A binder for this site on a bacterial SinR family protein had to satisfy several kinds of chemistry at once. Aromatic side chains that favor burial lay among acids and lysines that need water or a polar partner, while stretches of backbone offered hydrogen bonds to anything that could line up with them.

The target sequence: MATYLITYDLNRPGQNYNDLFEAIKKIGIWWHCLDSTWIVKSNLTAAQVRDSLTPAIDNNDSLLVVVLSGVGAWTGLDDDCSSWLKNNL

The starting binder, a nanobody of 122 residues: QVQLQESGGGLVQPGGSLRLSCAASGFRFRGSSMSWVRQAPGEGREWVSSIEISHGFTYYADSVKGRFTIARDNVKNTLYLLMDSLKSDDTAVYYCAKEPPSGSRSSRLVYWGQGTQVTVSS

In silico complex, binder last:
Amino acid sequence: MATYLITYDLNRPGQNYNDLFEAIKKIGIWWHCLDSTWIVKSNLTAAQVRDSLTPAIDNNDSLLVVVLSGVGAWTGLDDDCSSWLKNNL
Amino acid sequence: QVQLQESGGGLVQPGGSLRLSCAASGFRFRGSSMSWVRQAPGEGREWVSSIEISHGFTYYADSVKGRFTIARDNVKNTLYLLMDSLKSDDTAVYYCAKEPPSGSRSSRLVYWGQGTQVTVSS
């Protein structure tokens, strides 16, 4: 099981991106405490994660999926968000 | 602790308007997906509208599209539902709802307020 960072630029104001957000949640264990950045845990490869999300975006949107090493630092997050990172990152 | 408190409900005639408010506290308002959900007496909960707070993307059930507007105020941490052209079918308790900042594919935990009654009758 790998830990991925998913980040995106969504370039169509007023578009319905709920399908994207629901698709991310279906990948596995998820964390969303930043505007355009999610962390997920999954047995999928990064390419498979990307491919599962591609139907929910269009050709003006950008999407990045990268594996995380588990080392990180953060500030400005509330206690629930921080505790999750401490326990799961 | 997540706290959601709805207000602004009341009795209104068909064709009338109301503005519902949901005061939110105990969490980062930004980064949340928030919704209005309603429940008529003896019925299940019906999703009405959602907003992704950070980007401002809005979504509506077909039954309310064109009549209701969801909005937020990031300074006051408040969610709104502006309801126009109200019909008797809109009579329900309206709940403000929030998804948690994390979860799993098998989890459907949602935080709810206590609700505010909207009654549309002549």

All structures and shifts in binding described here were predicted by computer, and none was measured in an experiment. Residues are numbered sequentially along each chain, not by an antibody scheme.

At the start, the nanobody's CDR1 loop reached target D35 and D78, CDR2 covered the area around target Y17 and F21, and CDR3 ran alongside the target backbone from G28 to H32. In each round, a script altered the current lead, meaning the best design up to that point.

## Round 1: P101I

P101I, in CDR3, came out about level with the starting design in the prediction and was not kept. Isoleucine preserved proline's backbone hydrogen bond with target H32 and its packing against C33 and C81, and also reached D80. Losses elsewhere, including the salt bridge from binder R30 to target D35, may have offset that gain.

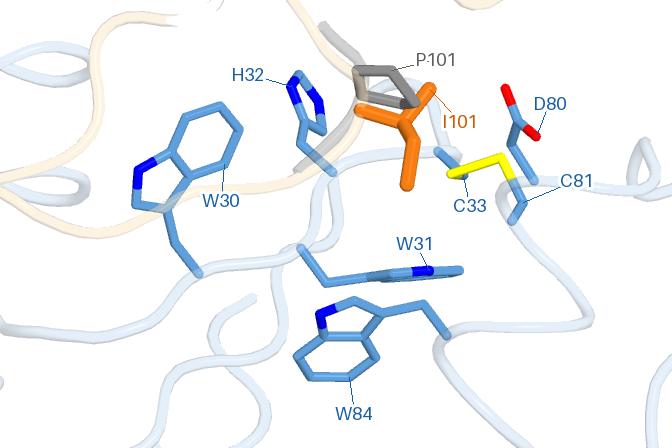
P101I near target H32, C33, D80 and C81, with the old side chain in gray, the new one in orange and target residues in blue. In every panel, a dashed line is a polar contact in that particular model; some don't hold up in repeat predictions, and the text doesn't count them.

## Round 2: R30E

The CDR1 change R30E was computed to be unfavorable. Arginine had formed a salt bridge with target D35, whereas the glutamate variant could not be placed reliably on the target. Repulsion between the two acids was a plausible cause.

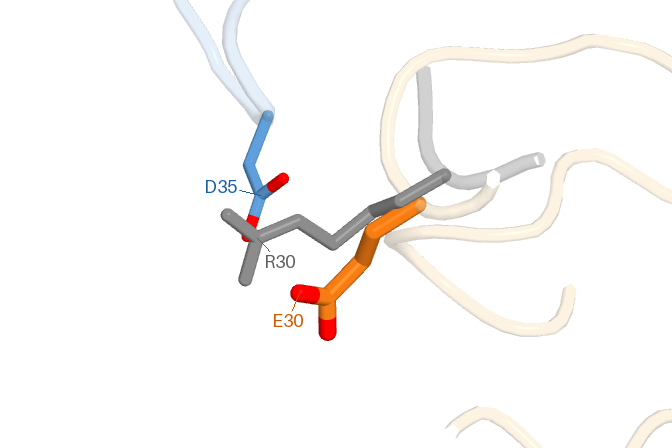
R30E beside target D35.

## Round 3: S54T

S54T, in CDR2, made little difference to the prediction, so serine stayed. Threonine still rested against target D35 but lacked serine's hydrogen bond to it, and binder F57 lost touch with target L10. This suggested that the hydrogen bond contributed little.

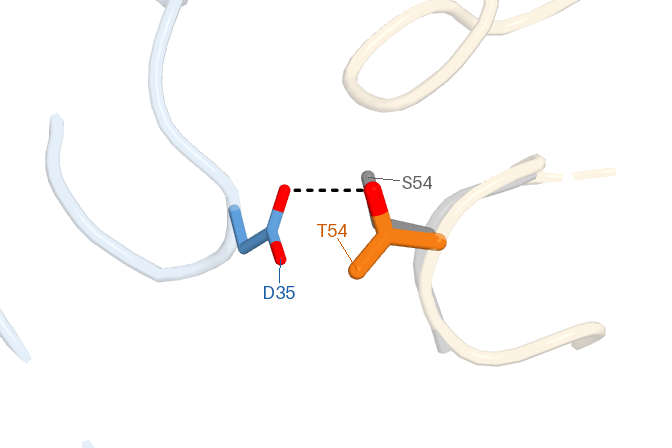
S54T next to target D35.

## Round 4: F57I

F57I was computed to be roughly neutral and was set aside. The CDR2 phenylalanine had lain against target L10, Y17 and F21, while isoleucine only grazed D35 and S36. The nanobody shifted, bringing its W47 onto target N18 and its E52 near target D35, which lost its bonds to binder R30 and S54. The contacts did not explain why so much rearrangement cost so little.

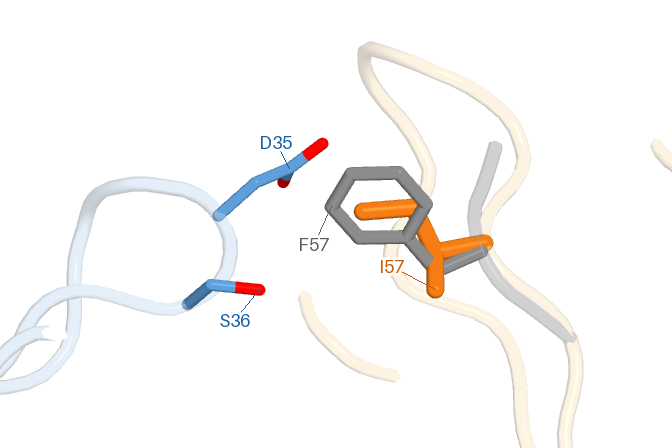
F57I with target D35 and S36, the old binder overlaid on the new pose.

## Round 5: S54R+E99R+R105K

Together, S54R+E99R+R105K came out behind in the prediction. In the current lead, binder S54 hydrogen-bonded to target D35, binder E99 paired with target K25, and binder R105 held the target backbone at K26 and G28. The variant gave no dependable structure for comparison. Placing a positive charge opposite K25 may have hurt, but no single change could be blamed.

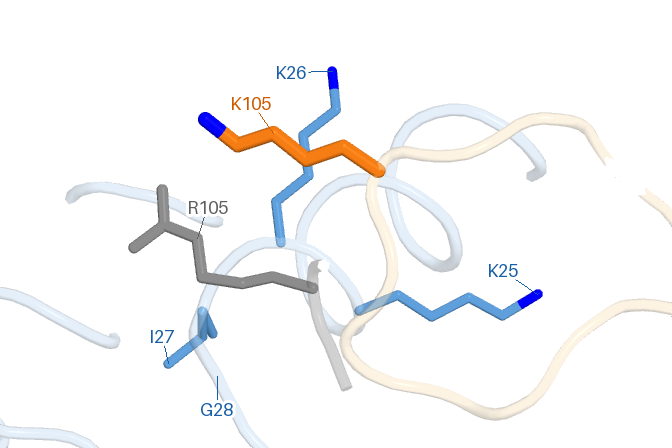
R105K near target K25, K26 and G28, the variant overlaid on the earlier design's pose.

## Round 6: S102G

With S102G, the design fell behind in the prediction. This CDR3 serine had nestled against target W31 and W84, and without it the binding arrangement became uncertain. Glycine has no side chain and loosens the backbone, so either lost packing or a floppier loop could have been responsible.

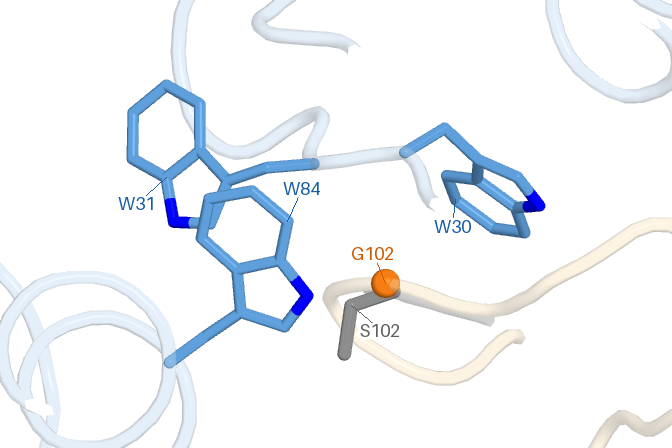
S102G with target W30, W31 and W84.

## Round 7: E52Y

E52Y, in CDR2, was computed to be favorable and gave a new current lead. Glutamate had pressed against target F21, a ring with little to offer a negative charge. Tyrosine packed against target F21, H32 and W38 and hydrogen-bonded to K25. An aromatic ring with a polar tip apparently suited this mixed patch better. Elsewhere, binder E99 gained contact with target W30, while binder S54 lost its hydrogen bond to target D35.

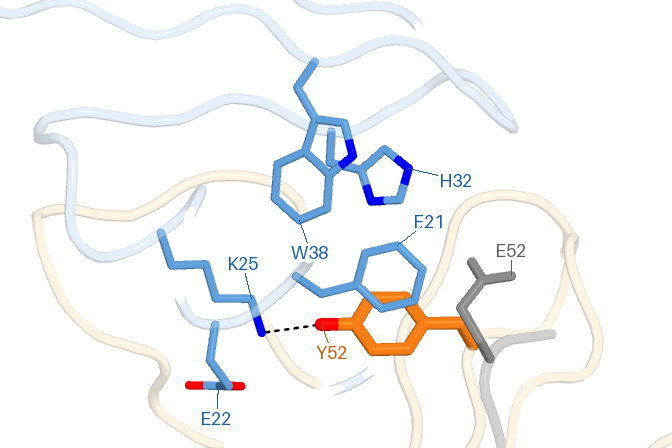
E52Y among target F21, K25, H32 and W38.

## Round 8: G31P

Adding G31P put the design ahead in the prediction, and the change was carried forward. The CDR1 glycine had only brushed target H32, whereas proline settled against C33 and L34. Its ring probably supplied useful nonpolar surface and may have steadied the loop. Binder R28 also reached target L77, and binder Y111 gained a hydrogen bond to target D80, although the contact between binder E99 and target W30 lapsed.

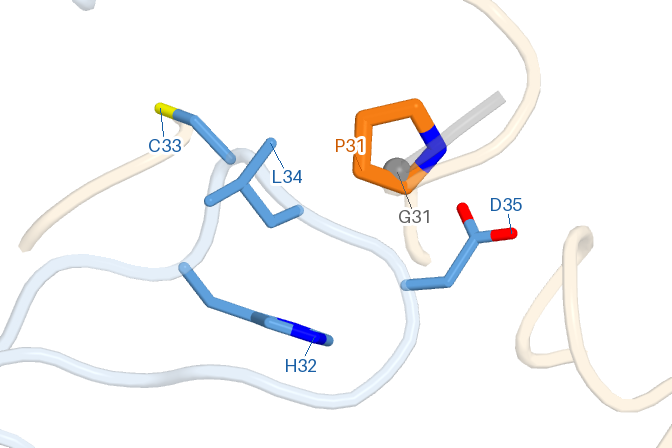
G31P alongside target H32, C33 and L34.

## Round 9: G103V

G103V came out far behind the current lead in the prediction. Valine kept glycine's backbone hydrogen bond with target W30, and even added packing there and a bond from its own backbone to W84. However, binder R105 lost its bonds to the target backbone at K25 and K26, and binder R28 left target L77. These exchanges hardly accounted for so large a drop. Perhaps CDR3 needed a backbone shape that is easy for glycine and strained for a branched residue.

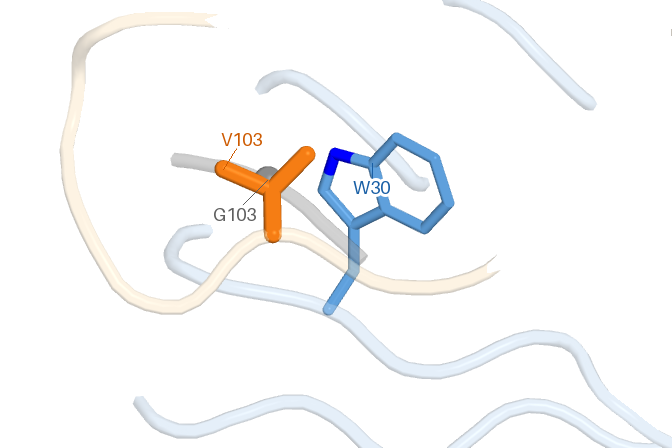
G103V beside target W30.

## Round 10: S104G

The neighboring change S104G was computed to be unfavorable. Serine and glycine both merely skimmed target G28, I29 and W30, but hydrogen bonds vanished between binder R105 and target K25 and between binder Y111 and target D80. The cost therefore seemed indirect, possibly arising from extra flexibility in CDR3.

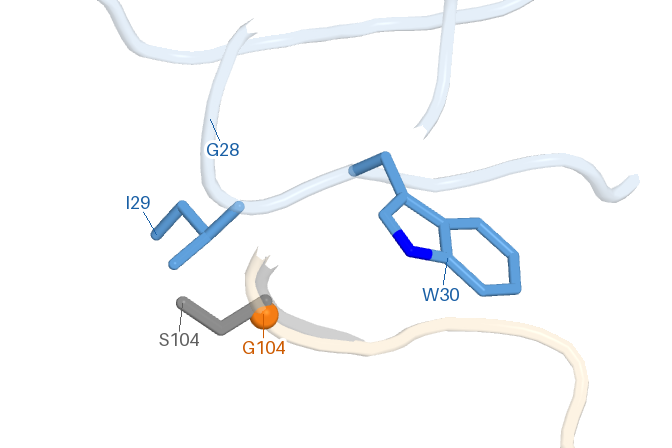
S104G near target G28, I29 and W30.

## Round 11: R30H

R30H finished behind in the prediction. Histidine traded arginine's salt bridge with target D35 for a hydrogen bond to D78, and binder R105 lost its bonds to the target backbone at K25 and K26. Being shorter and mostly uncharged at neutral pH, histidine was probably a poorer partner for D35.

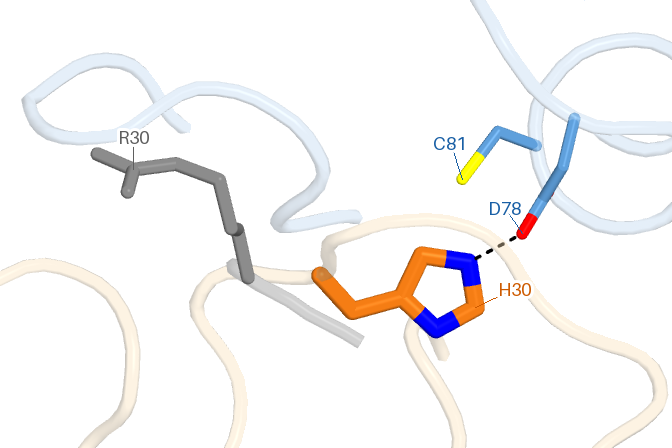
R30H with target D78 and C81, the old binder overlaid on the new pose.

## Round 12: R30K

R30K ended about even with the current lead in the prediction, and arginine stayed. Lysine maintained the salt bridge with target D35, though binder S107 lost a hydrogen bond to target K25. Set beside the glutamate and histidine results, this pointed to a preference for a long, positively charged side chain.

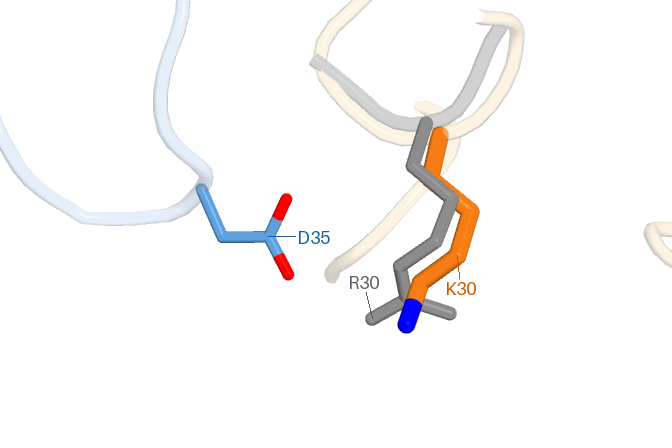
R30K next to target D35.

## Round 13: S54A

S54A was computed to be favorable and joined the current lead. Alanine sat against target D35 just as serine had, so the contacts offered no explanation. Serine had already lost its hydrogen bond to D35, however, and removing a hydroxyl without a target partner may have lowered the cost of shedding water there.

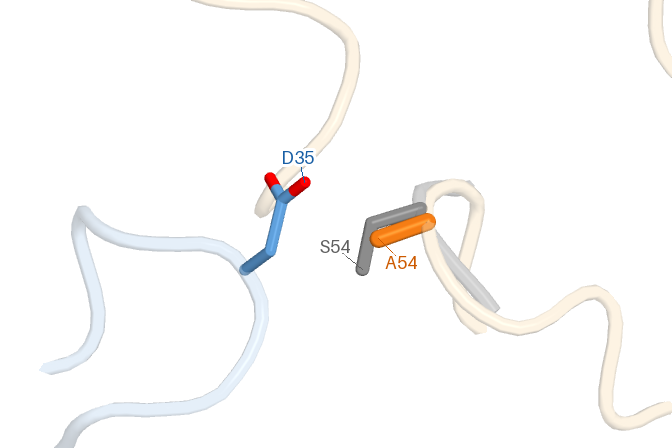
S54A beside target D35.

## Round 14: P100Y

P100Y came out ahead in the prediction and was retained. Tyrosine, like proline, made only glancing contact with target W30, so any benefit probably came from CDR3 settling differently. Binder E99 now packed against W30, the backbone of binder S104 hydrogen-bonded to it, and binder P101 reached target D80. In exchange, binder R105 gave up its bonds to the target backbone at K25 and K26, which suggested that they were dispensable.

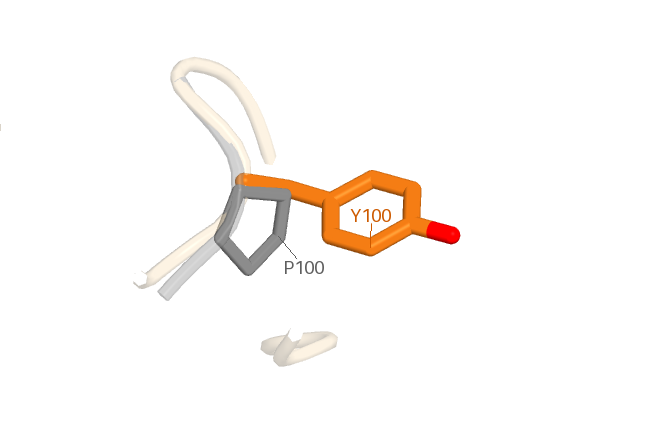
P100Y, with no target residue close enough to be drawn.

## Round 15: F27R+P31L+P101Q

The combination F27R+P31L+P101Q was computed to be strongly unfavorable. Binder position 27 scarcely reached target D78 with either residue. Leucine at 31 lost proline's packing against target C33 and L34 and found no stable replacement. Glutamine at 101 added a hydrogen bond to the backbone of target H32 but no longer touched D80. Binder R30 also lost its salt bridge to target D35, and binder Y52 its hydrogen bond to target K25. A disturbed CDR1 was a reasonable suspect, though the changes were not tested separately.

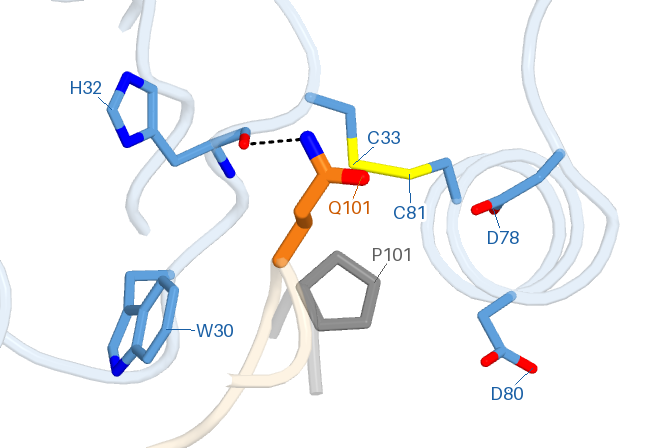
P101Q near target H32, C33, D80 and C81.

## Round 16: S102Y+S104T+R105A

S102Y+S104T+R105A moved ahead in the prediction and became the current lead. Where serine at 102 had touched only target W84, tyrosine spread across W31, D80 and W84. Threonine at 104 kept the hydrogen bond from its backbone to target W30 but lost contact with I29. Alanine at 105 preserved both the packing against target K26 and the backbone bond with G28. Better coverage of the tryptophans was an appealing explanation, but the credit belonged to the set as a whole.

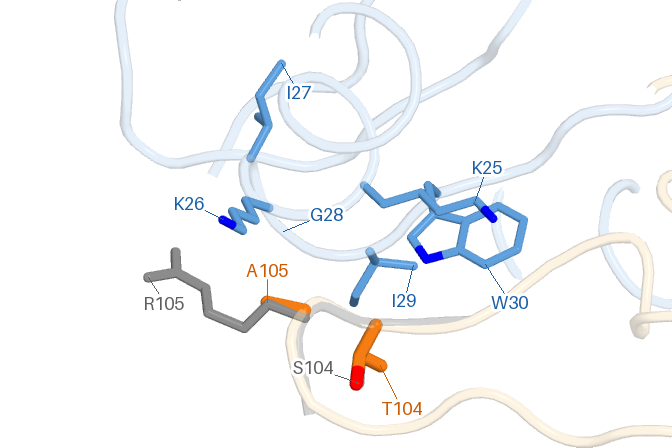
R105A and S104T along target K26, G28, I29 and W30.

## What the target wanted

The round 16 design was the best overall and came out far ahead of the start in the prediction. It carried G31P+E52Y+S54A+P100Y+S102Y+S104T+R105A, and its interface was modelled with confidence.

The final sequence: QVQLQESGGGLVQPGGSLRLSCAASGFRFRPSSMSWVRQAPGEGREWVSSIYIAHGFTYYADSVKGRFTIARDNVKNTLYLLMDSLKSDDTAVYYCAKEYPYGTASSRLVYWGQGTQVTVSS

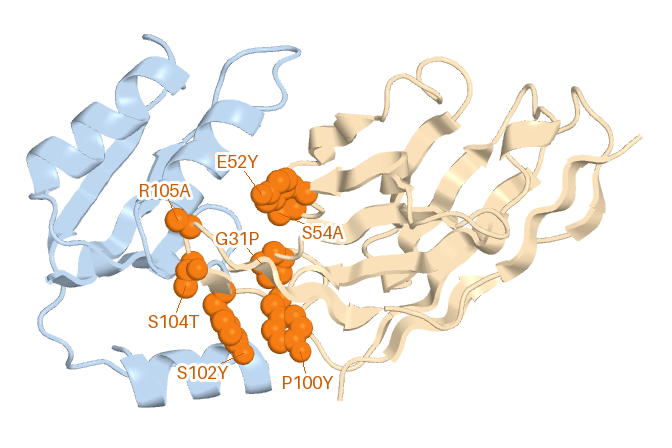
The whole final complex, with the target in pale blue, the binder in pale orange and side chains that differ from the start as orange spheres.

The predictions favored a CDR3 whose backbone, at positions 101, 103 and 105, paired with target H32, W30 and G28. That loop fared best with glycine at 103, tyrosine at 100 and, as a group, tyrosine at 102, threonine at 104 and alanine at 105. In the other loops, they favored proline at 31 against target C33 and L34, tyrosine at 52 between target F21 and K25, and a small nonpolar residue at 54. Binder F57 covered target L10, Y17 and F21, although isoleucine was tolerated in the starting design.

Complementary charges completed the modelled interface, with binder E99 facing target K25 and binder R108 facing target E22. Arginine or lysine at 30 suited target D35, even though two neutral variants managed without that salt bridge.

The predictions argued against glutamate or histidine at 30, glycine at 102 or 104, and especially valine at 103, where added local contact came with a much poorer computed result.